# Side-chain changes in a minibinder against a phage tail assembly protein

The target was a phage tail assembly protein from Pseudomonadota, or possibly one domain of it.

Target sequence: MSISIKKLSDDVFEVIVAKTSTTTHTVTVTDQSLTDLTDDNATKVQLLEFSFNFLLEREPNTSILSSFDINVISRYFSDYRDEVTRWCDES

Starting binder sequence: MSEREEALAFLEEARRFKERYPSDPFRVLYNTYLTIVEGRGTPDTYTFAVLLTEDILEFQELEEEDRRRLEDLFERGKALREQYRRRERRRQ

This is the structural model for those sequences.
């Protein structure tokens, strides 16, 4: 399994999860979202990498929405925000 | 009806929605119930299925009969999640 991330614009990223079934995801990460989640202690790419590892521990890539804003994760996974904070503190 | 039989019924309803509505959330809902039926569900899987169903009801265009069916699926999905949570608590 591999995760590759490509910046499409300042706020929009393409994330490809290469598994038995390869999926592509368009994820929006605004500067405000980055600050809200990480207090600017991580880059958008670092946050995306963490976030997809978080998601893939909990669901197959075929259950990840093909397009979403990064804040949607905390809607579905209530521990996401705390896990991001913990990850940032350990870095 | 057993938890597995209920999950299979959910999978069949999700498949019907996926075939009828080609947008991404319906496909994802189907794949989520497939994970449950295959025995790979976790507490997060059940919560995601319930919350995704709620968001579909709020944001997707649905014919009235399909809306009523999905509202039923949402209520039953919440019940299934609670049944799973009770089982997990007893194992602790």

All structures and all shifts in binding were predicted by computation rather than measured.

## Helices 2 and 3 against target residues 58–77

Mutant 1 combined N31L, T35W and R40W. In the starting binder, N31 on helix 2 packed against target T62 and hydrogen-bonded to its backbone. T35 grazed target P60 and S63, and loop residue R40 grazed P60. The changes appeared to impair predicted binding severely. L31 still rested on T62 and W35 reached P60, while W40 made no stable contact. Leucine's side chain cannot hydrogen-bond, so the lost backbone bond was a plausible cost.

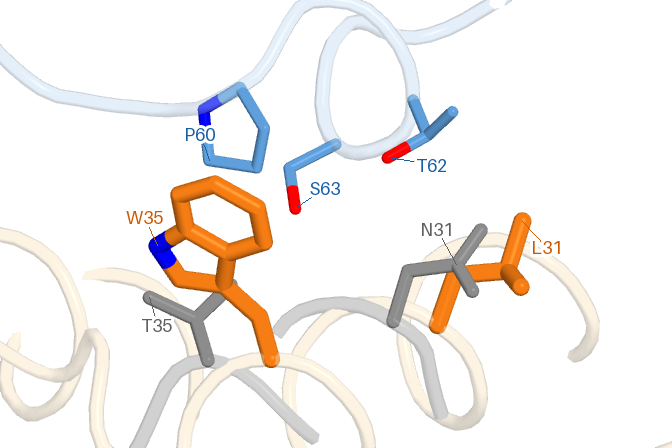
N31L and T35W near target P60, T62 and S63, with old side chains in gray, new ones in orange and target residues in blue. Throughout, dashed lines are the polar contacts of just the one model drawn; only those that persist from model to model count as bonds in the text.

Mutant 2 carried A9E, D44Y and F48I. A9 on helix 1 lay outside the interface. On helix 3, D44 packed against target R58 and F77 and formed a salt bridge with R58, while F48 touched target S63, Y76 and F77. The result was much weaker predicted binding. Y44 kept the packing but exchanged the salt bridge for a hydrogen bond to target D79. I48 contacted target E59, Y76 and F77, and binder D55 no longer packed against Y76. Isoleucine may have fitted the two target rings less well than an aromatic side chain.

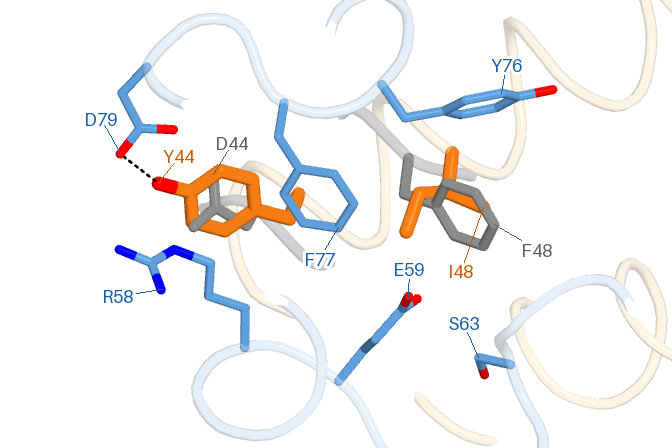
F48I and D44Y among target R58, E59, S63, Y76, F77 and D79.

Mutant 3 introduced N31S, T35F and F48N, replacing the residues that bonded to target T62, brushed P60 and S63, and lay against Y76 and F77, respectively. Binding was expected to fall far below that of the current lead, still the starting design. The binder could not be placed reliably, so its new contacts were unknown. A small, polar asparagine would probably have covered the target's aromatic patch poorly.

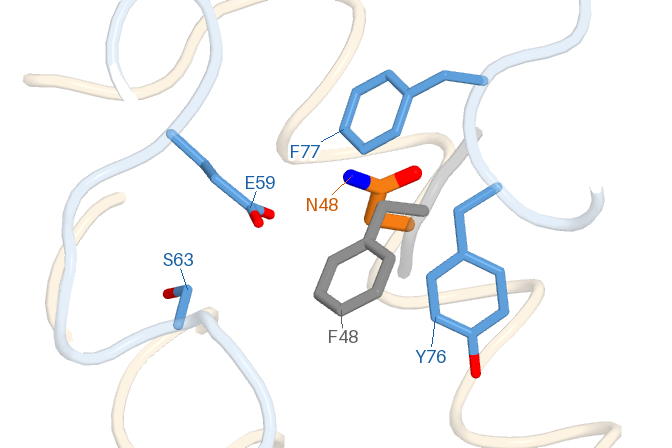
F48N beside target E59, S63, Y76 and F77.

Mutant 4 altered helix 3 with D44E, F48S and E54R. D44 and E54 had formed salt bridges with target R58 and R75, respectively, on either side of the F48 contact. Predicted affinity was sharply down, and no dependable bound structure emerged. Serine removed the ring at position 48, and R54 may have repelled target R75, but these effects could not be separated.

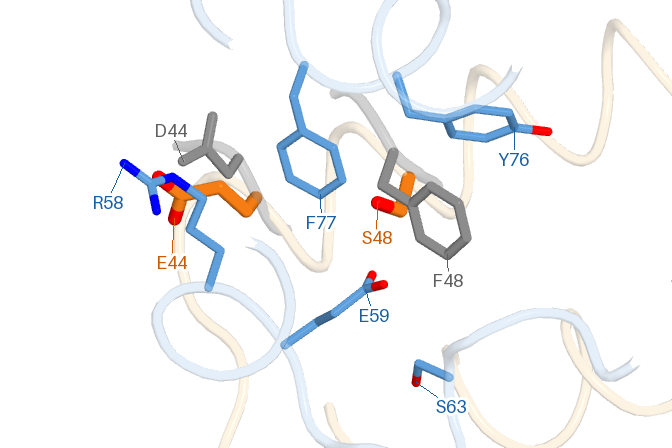
F48S and D44E with target R58, E59, S63, Y76 and F77.

Mutant 5 comprised D24E, L52R and D55L. D24 on helix 2 had hydrogen-bonded to the side chain and backbone of target S66. On helix 3, L52 and D55 packed against target Y76, and D55 also hydrogen-bonded to it and paired with target R75. The combination appeared to damage modelled binding badly, leaving the binder's position uncertain. Leucine could make neither polar bond of D55, and arginine put a charge at a hydrophobic contact, so both were likely liabilities.

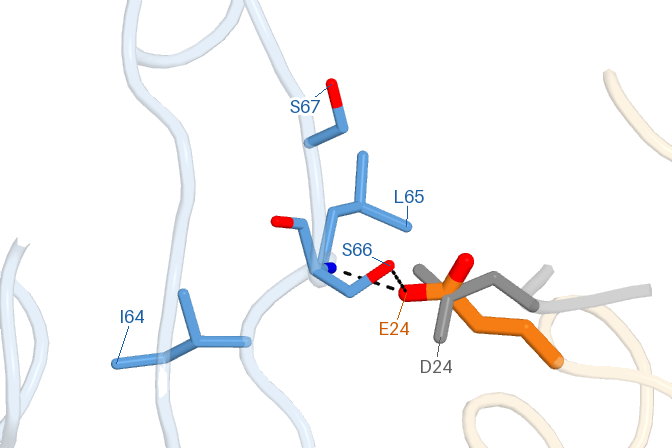
D24E alongside target I64, L65, S66 and S67.

Mutant 6 joined N31S and T35M to L51W. N31 had held the backbone of target T62, T35 had skimmed P60 and S63, and L51 on helix 3 had leaned on target R75 and Y76. These changes produced far weaker computed binding, without a trustworthy model of the complex. Serine may have been too short to reach T62, or tryptophan too bulky for the leucine's site.

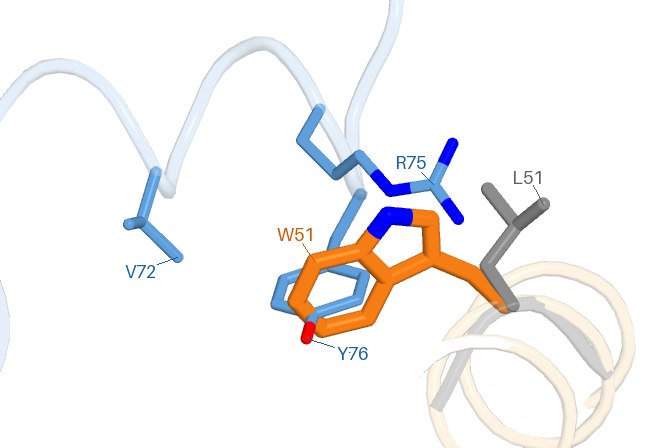
L51W superimposed on the earlier design's pose, near target V72, R75 and Y76.

Mutant 7 placed three β-branched residues on helix 3 through D44T, F48V and L52I. The original side chains had together contacted target R58, S63, Y76 and F77. Binding was expected to decrease greatly relative to the current lead, and no contacts could be assigned with confidence. Such residues generally favor helices less, and valine offers much less surface than phenylalanine, so either factor may have contributed.

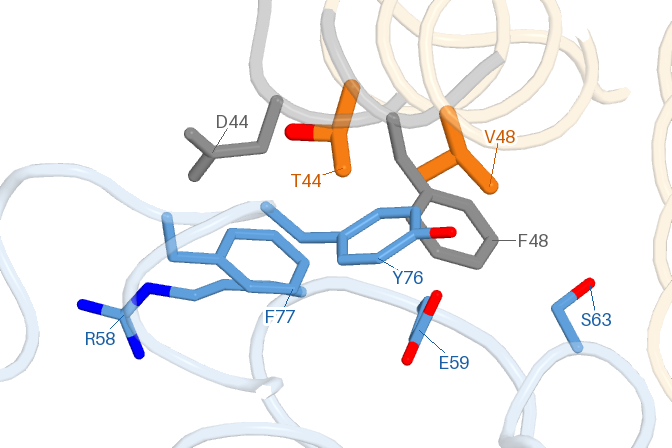
D44T and F48V facing target R58, E59, S63, Y76 and F77.

## The periphery and the surface facing target S63 and Y76

Mutant 8 carried only A79R, at a helix 4 position with no persistent target contact. Predicted affinity was essentially flat. R79 did not engage the target either, which probably explained the result, and the change was not kept.

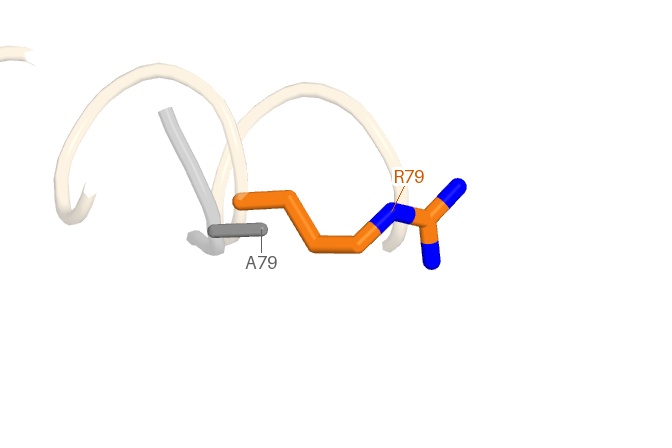
A79R, with no target residue near enough to be drawn.

Mutant 9 carried only F48W, enlarging the ring that sat against target S63, Y76 and F77. This single change appeared to weaken predicted binding drastically, and the bound arrangement became unreliable. Aromatic character alone was evidently insufficient here, perhaps because the fused rings of tryptophan exceeded the available space.

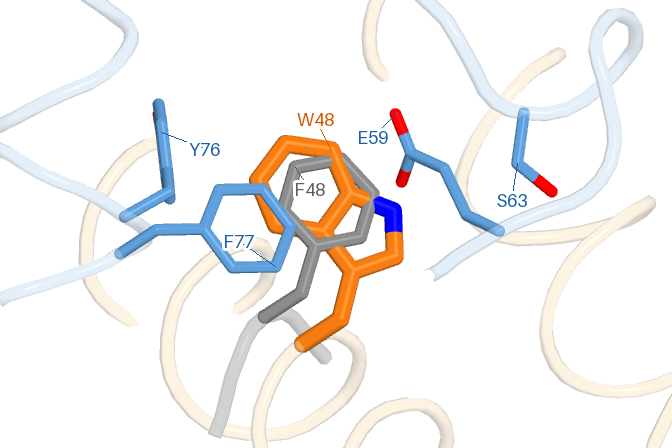
F48W next to target E59, S63, Y76 and F77.

Mutant 10 combined P25E, D44S and Q60M. P25 on helix 2 had lightly touched target L65, D44 had paired with target R58 and packed against F77, and the binder's loop residue Q60 had no lasting contact. The outcome was tighter predicted binding, and this mutant became the current lead.

E25 still only grazed L65, M60 stayed off the target, and S44 packed against R58 without a salt bridge. Elsewhere, binder D24 gained packing against L65, while binder E54 lost its salt bridge to target R75. Both salt bridges thus seemed dispensable. Removing the proline may have let helix 2 settle against the target loop, although no change was tested alone.

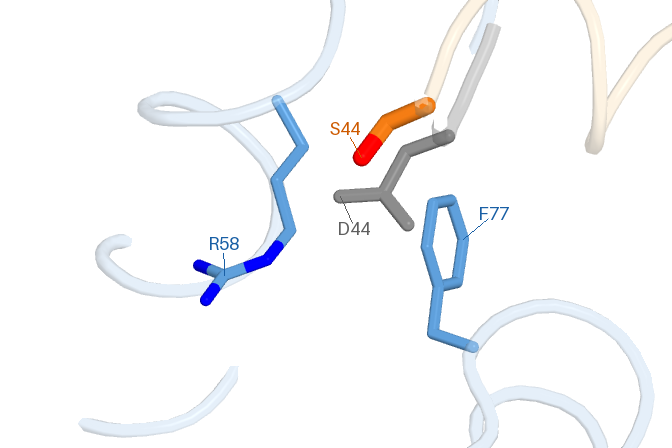
D44S with target R58 and F77.

Mutant 11 added T32I to that lead, replacing a helix 2 threonine that hydrogen-bonded to target S63. Binding was expected to increase, and the change was carried forward. I32 itself made only marginal contact with S63. However, binder R27 gained hydrogen bonds to the target backbone at I64 and T62, the latter also seen in the starting design, and binder F48 gained packing against target E59. The benefit therefore seemed indirect, possibly arising from a small shift in how the helices sat.

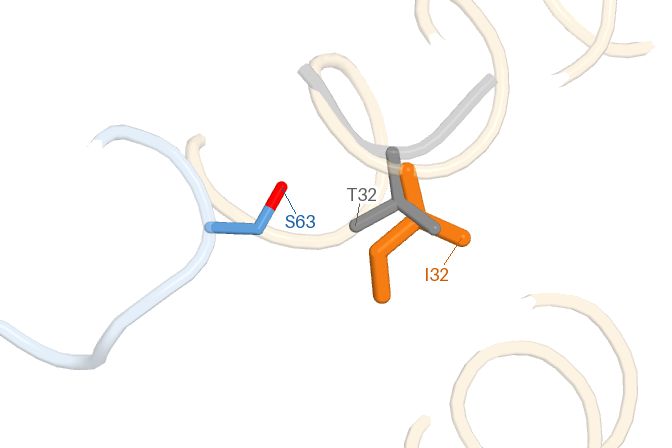
T32I beside target S63.

Mutant 12 introduced L51N, L52R and D55H. All three original residues packed against target Y76, with D55 also bonding to Y76 and R75. Computed affinity dropped steeply from that of the current lead, and no convincing complex was obtained. The likely cause was the joint loss of hydrophobic cover for the tyrosine and a negative partner for the arginine.

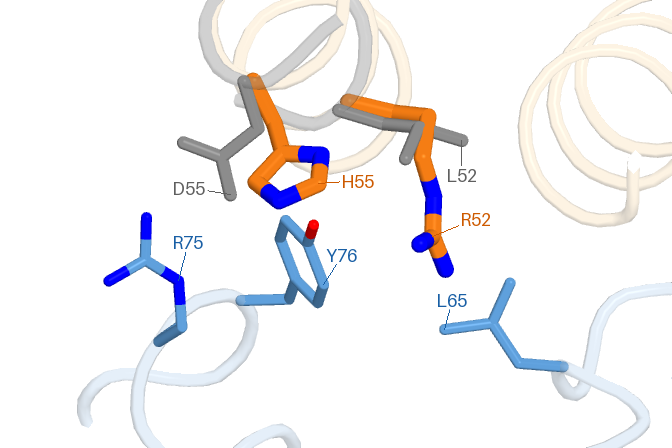
L52R and D55H superimposed on the earlier design's pose, with target L65, R75 and Y76.

Mutant 13 comprised F10L, T47N and F48Y. F10 on helix 1 had no stable target contact, T47 on helix 3 brushed target Y76, and F48 now packed against target E59, Y76 and F77. The set appeared to improve predicted binding, and all three changes entered the current lead.

Neither L10 nor N47 engaged the target steadily. Y48 retained the phenylalanine's contacts, packed against target S63 and hydrogen-bonded to its backbone, although binder R27 lost its bond to target I64. Tyrosine plausibly suited the site by adding a hydroxyl to a ring of the same size, but its contribution was not isolated.

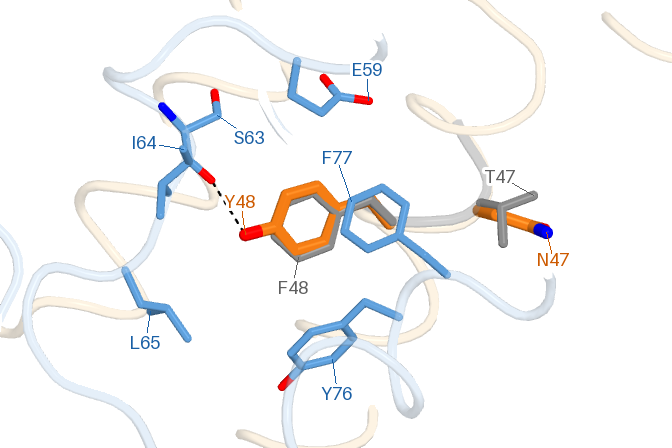
F48Y and T47N among target E59, S63, I64, L65, Y76 and F77.

## Contacts along the target loop from E59 to S66

Mutant 14 carried V28I, T45N and F59Q. In the current lead, V28 on helix 2 touched target S63 and L65. On helix 3, T45 packed against target E59 and hydrogen-bonded to it through both backbone and side chain, while binder F59 grazed target R75. The changes produced much weaker modelled binding.

I28 kept the valine's contacts, but N45 lost E59 and only skimmed target R58, and binder Q59 made no steady contact. Binder N31 also stopped packing against target T62. Renewed contacts from binder L51 and E54 to R75 did not compensate. Loss of the bonds to E59 was the most evident candidate for the decline.

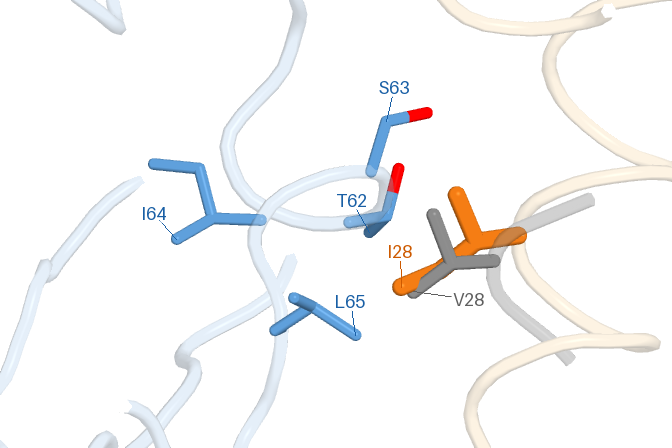
V28I against target T62, S63, I64 and L65.

Mutant 15 combined D24Y, V28Q and S44F. D24 had bonded to target S66 and touched L65, V28 had rested on S63 and L65, and S44 by now lay against target F77. Binding was expected to fall well short of the current lead, a large loss that left the binder's placement unresolved. All three replacements were larger and may have crowded the interface, and tyrosine also removed the carboxylate that held S66.

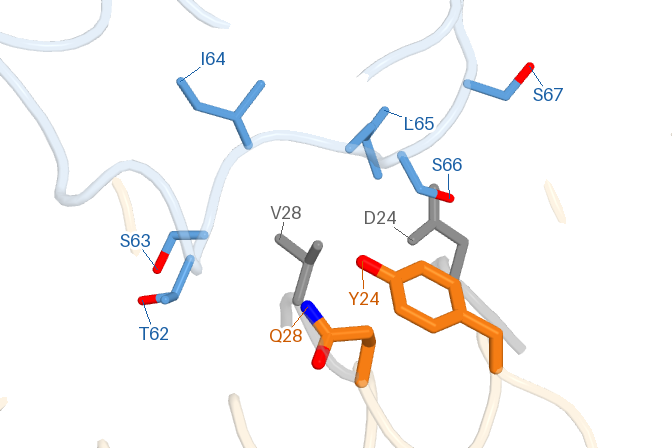
D24Y and V28Q along target residues T62 to S67.

Mutant 16 made the single change V28T at the contact with target S63 and L65. Predicted affinity stayed about level, and the lead retained valine. T28 touched the same two residues. Threonine closely resembles valine in shape, which suggested that the site tolerated some polarity when size was preserved.

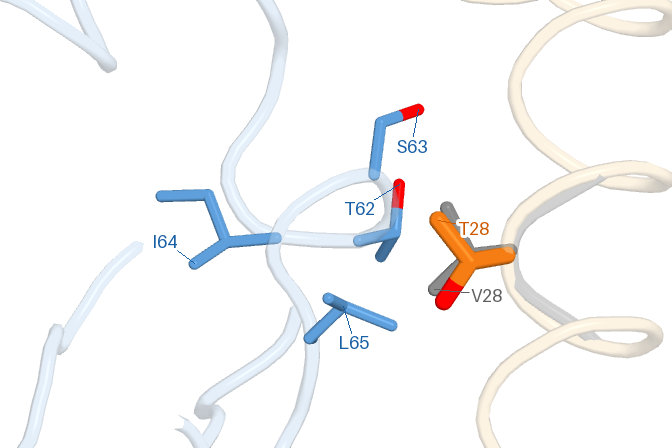
V28T near target T62, S63, I64 and L65.

Mutant 17 introduced V28F, S44N and L52F, at positions that contacted target S63 and L65, F77, and Y76, respectively. These changes appeared to reduce computed binding greatly, and the model gave no reliable bound geometry. Two added rings at sites filled by smaller aliphatic residues may have held the helices away from the target.

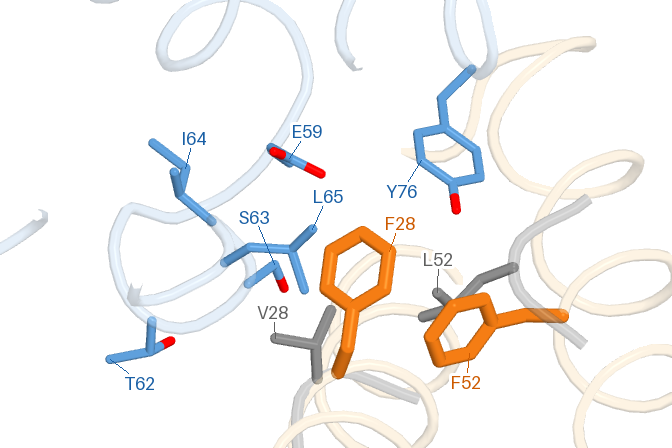
V28F and L52F with target E59, T62, S63, I64, L65 and Y76.

Mutant 18 comprised D24E, T42S and F59M. D24 had packed against target L65 and S66 and hydrogen-bonded to S66, while binder loop residue T42 and binder F59 had brushed target R58 and R75, respectively. The result was weaker predicted binding, and the lead was unchanged. E24 reproduced the aspartate's contacts, S42 still grazed R58, and M59 lost only a marginal contact. The contacts did not clearly explain the decrease.

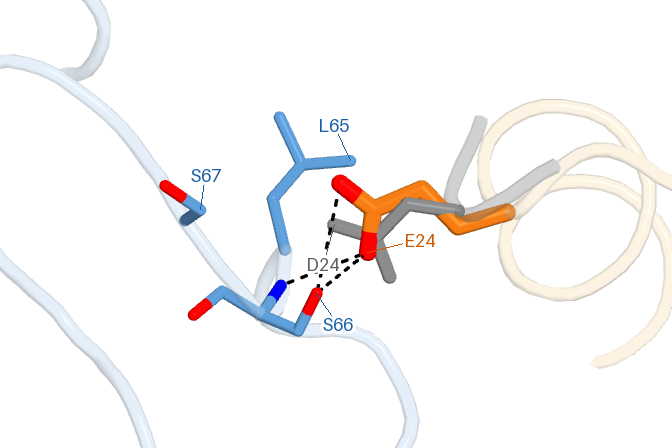
D24E beside target L65, S66 and S67.

## The interface as a whole

The best design was mutant 13, which carried F10L, P25E, T32I, D44S, T47N, F48Y and Q60M. It was predicted to bind far better than the starting design, and its interface was modelled with confidence.

Final binder sequence: MSEREEALALLEEARRFKERYPSDEFRVLYNIYLTIVEGRGTPSTYNYAVLLTEDILEFMELEEEDRRRLEDLFERGKALREQYRRRERRRQ

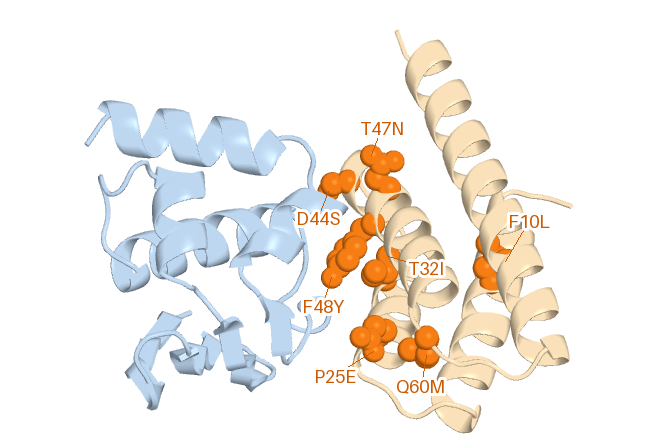
The whole final complex, with the target in pale blue, the binder in pale orange and side chains that differ from the start as orange spheres.

The predictions favored a binder that hydrogen-bonded to the target's E59–S66 loop while covering Y76 and F77. On helix 2, this meant aspartate at 24 for target S66, arginine at 27 and asparagine at 31 for the T62 backbone, and a compact valine or threonine at 28 against S63 and L65. Isoleucine was preferred to threonine at 32 despite little direct contact.

On helix 3, the favored design had a small serine at 44 near target F77, threonine at 45 for target E59, and a single aromatic ring at 48, where tyrosine also reached the S63 backbone. Leucines at 51 and 52 covered target Y76, and aspartate at 55 engaged both Y76 and R75. Salt bridges from positions 44 and 54 were not required.

The predictions argued most directly against tryptophan at 48. On the less certain evidence of combined changes, they also disfavored non-aromatic residues at 48, bulky rings at 24, 28, 44, 51 and 52, polar or charged replacements for the two leucines, and loss of the hydrogen-bonding side chains of binder N31, T45 and D55.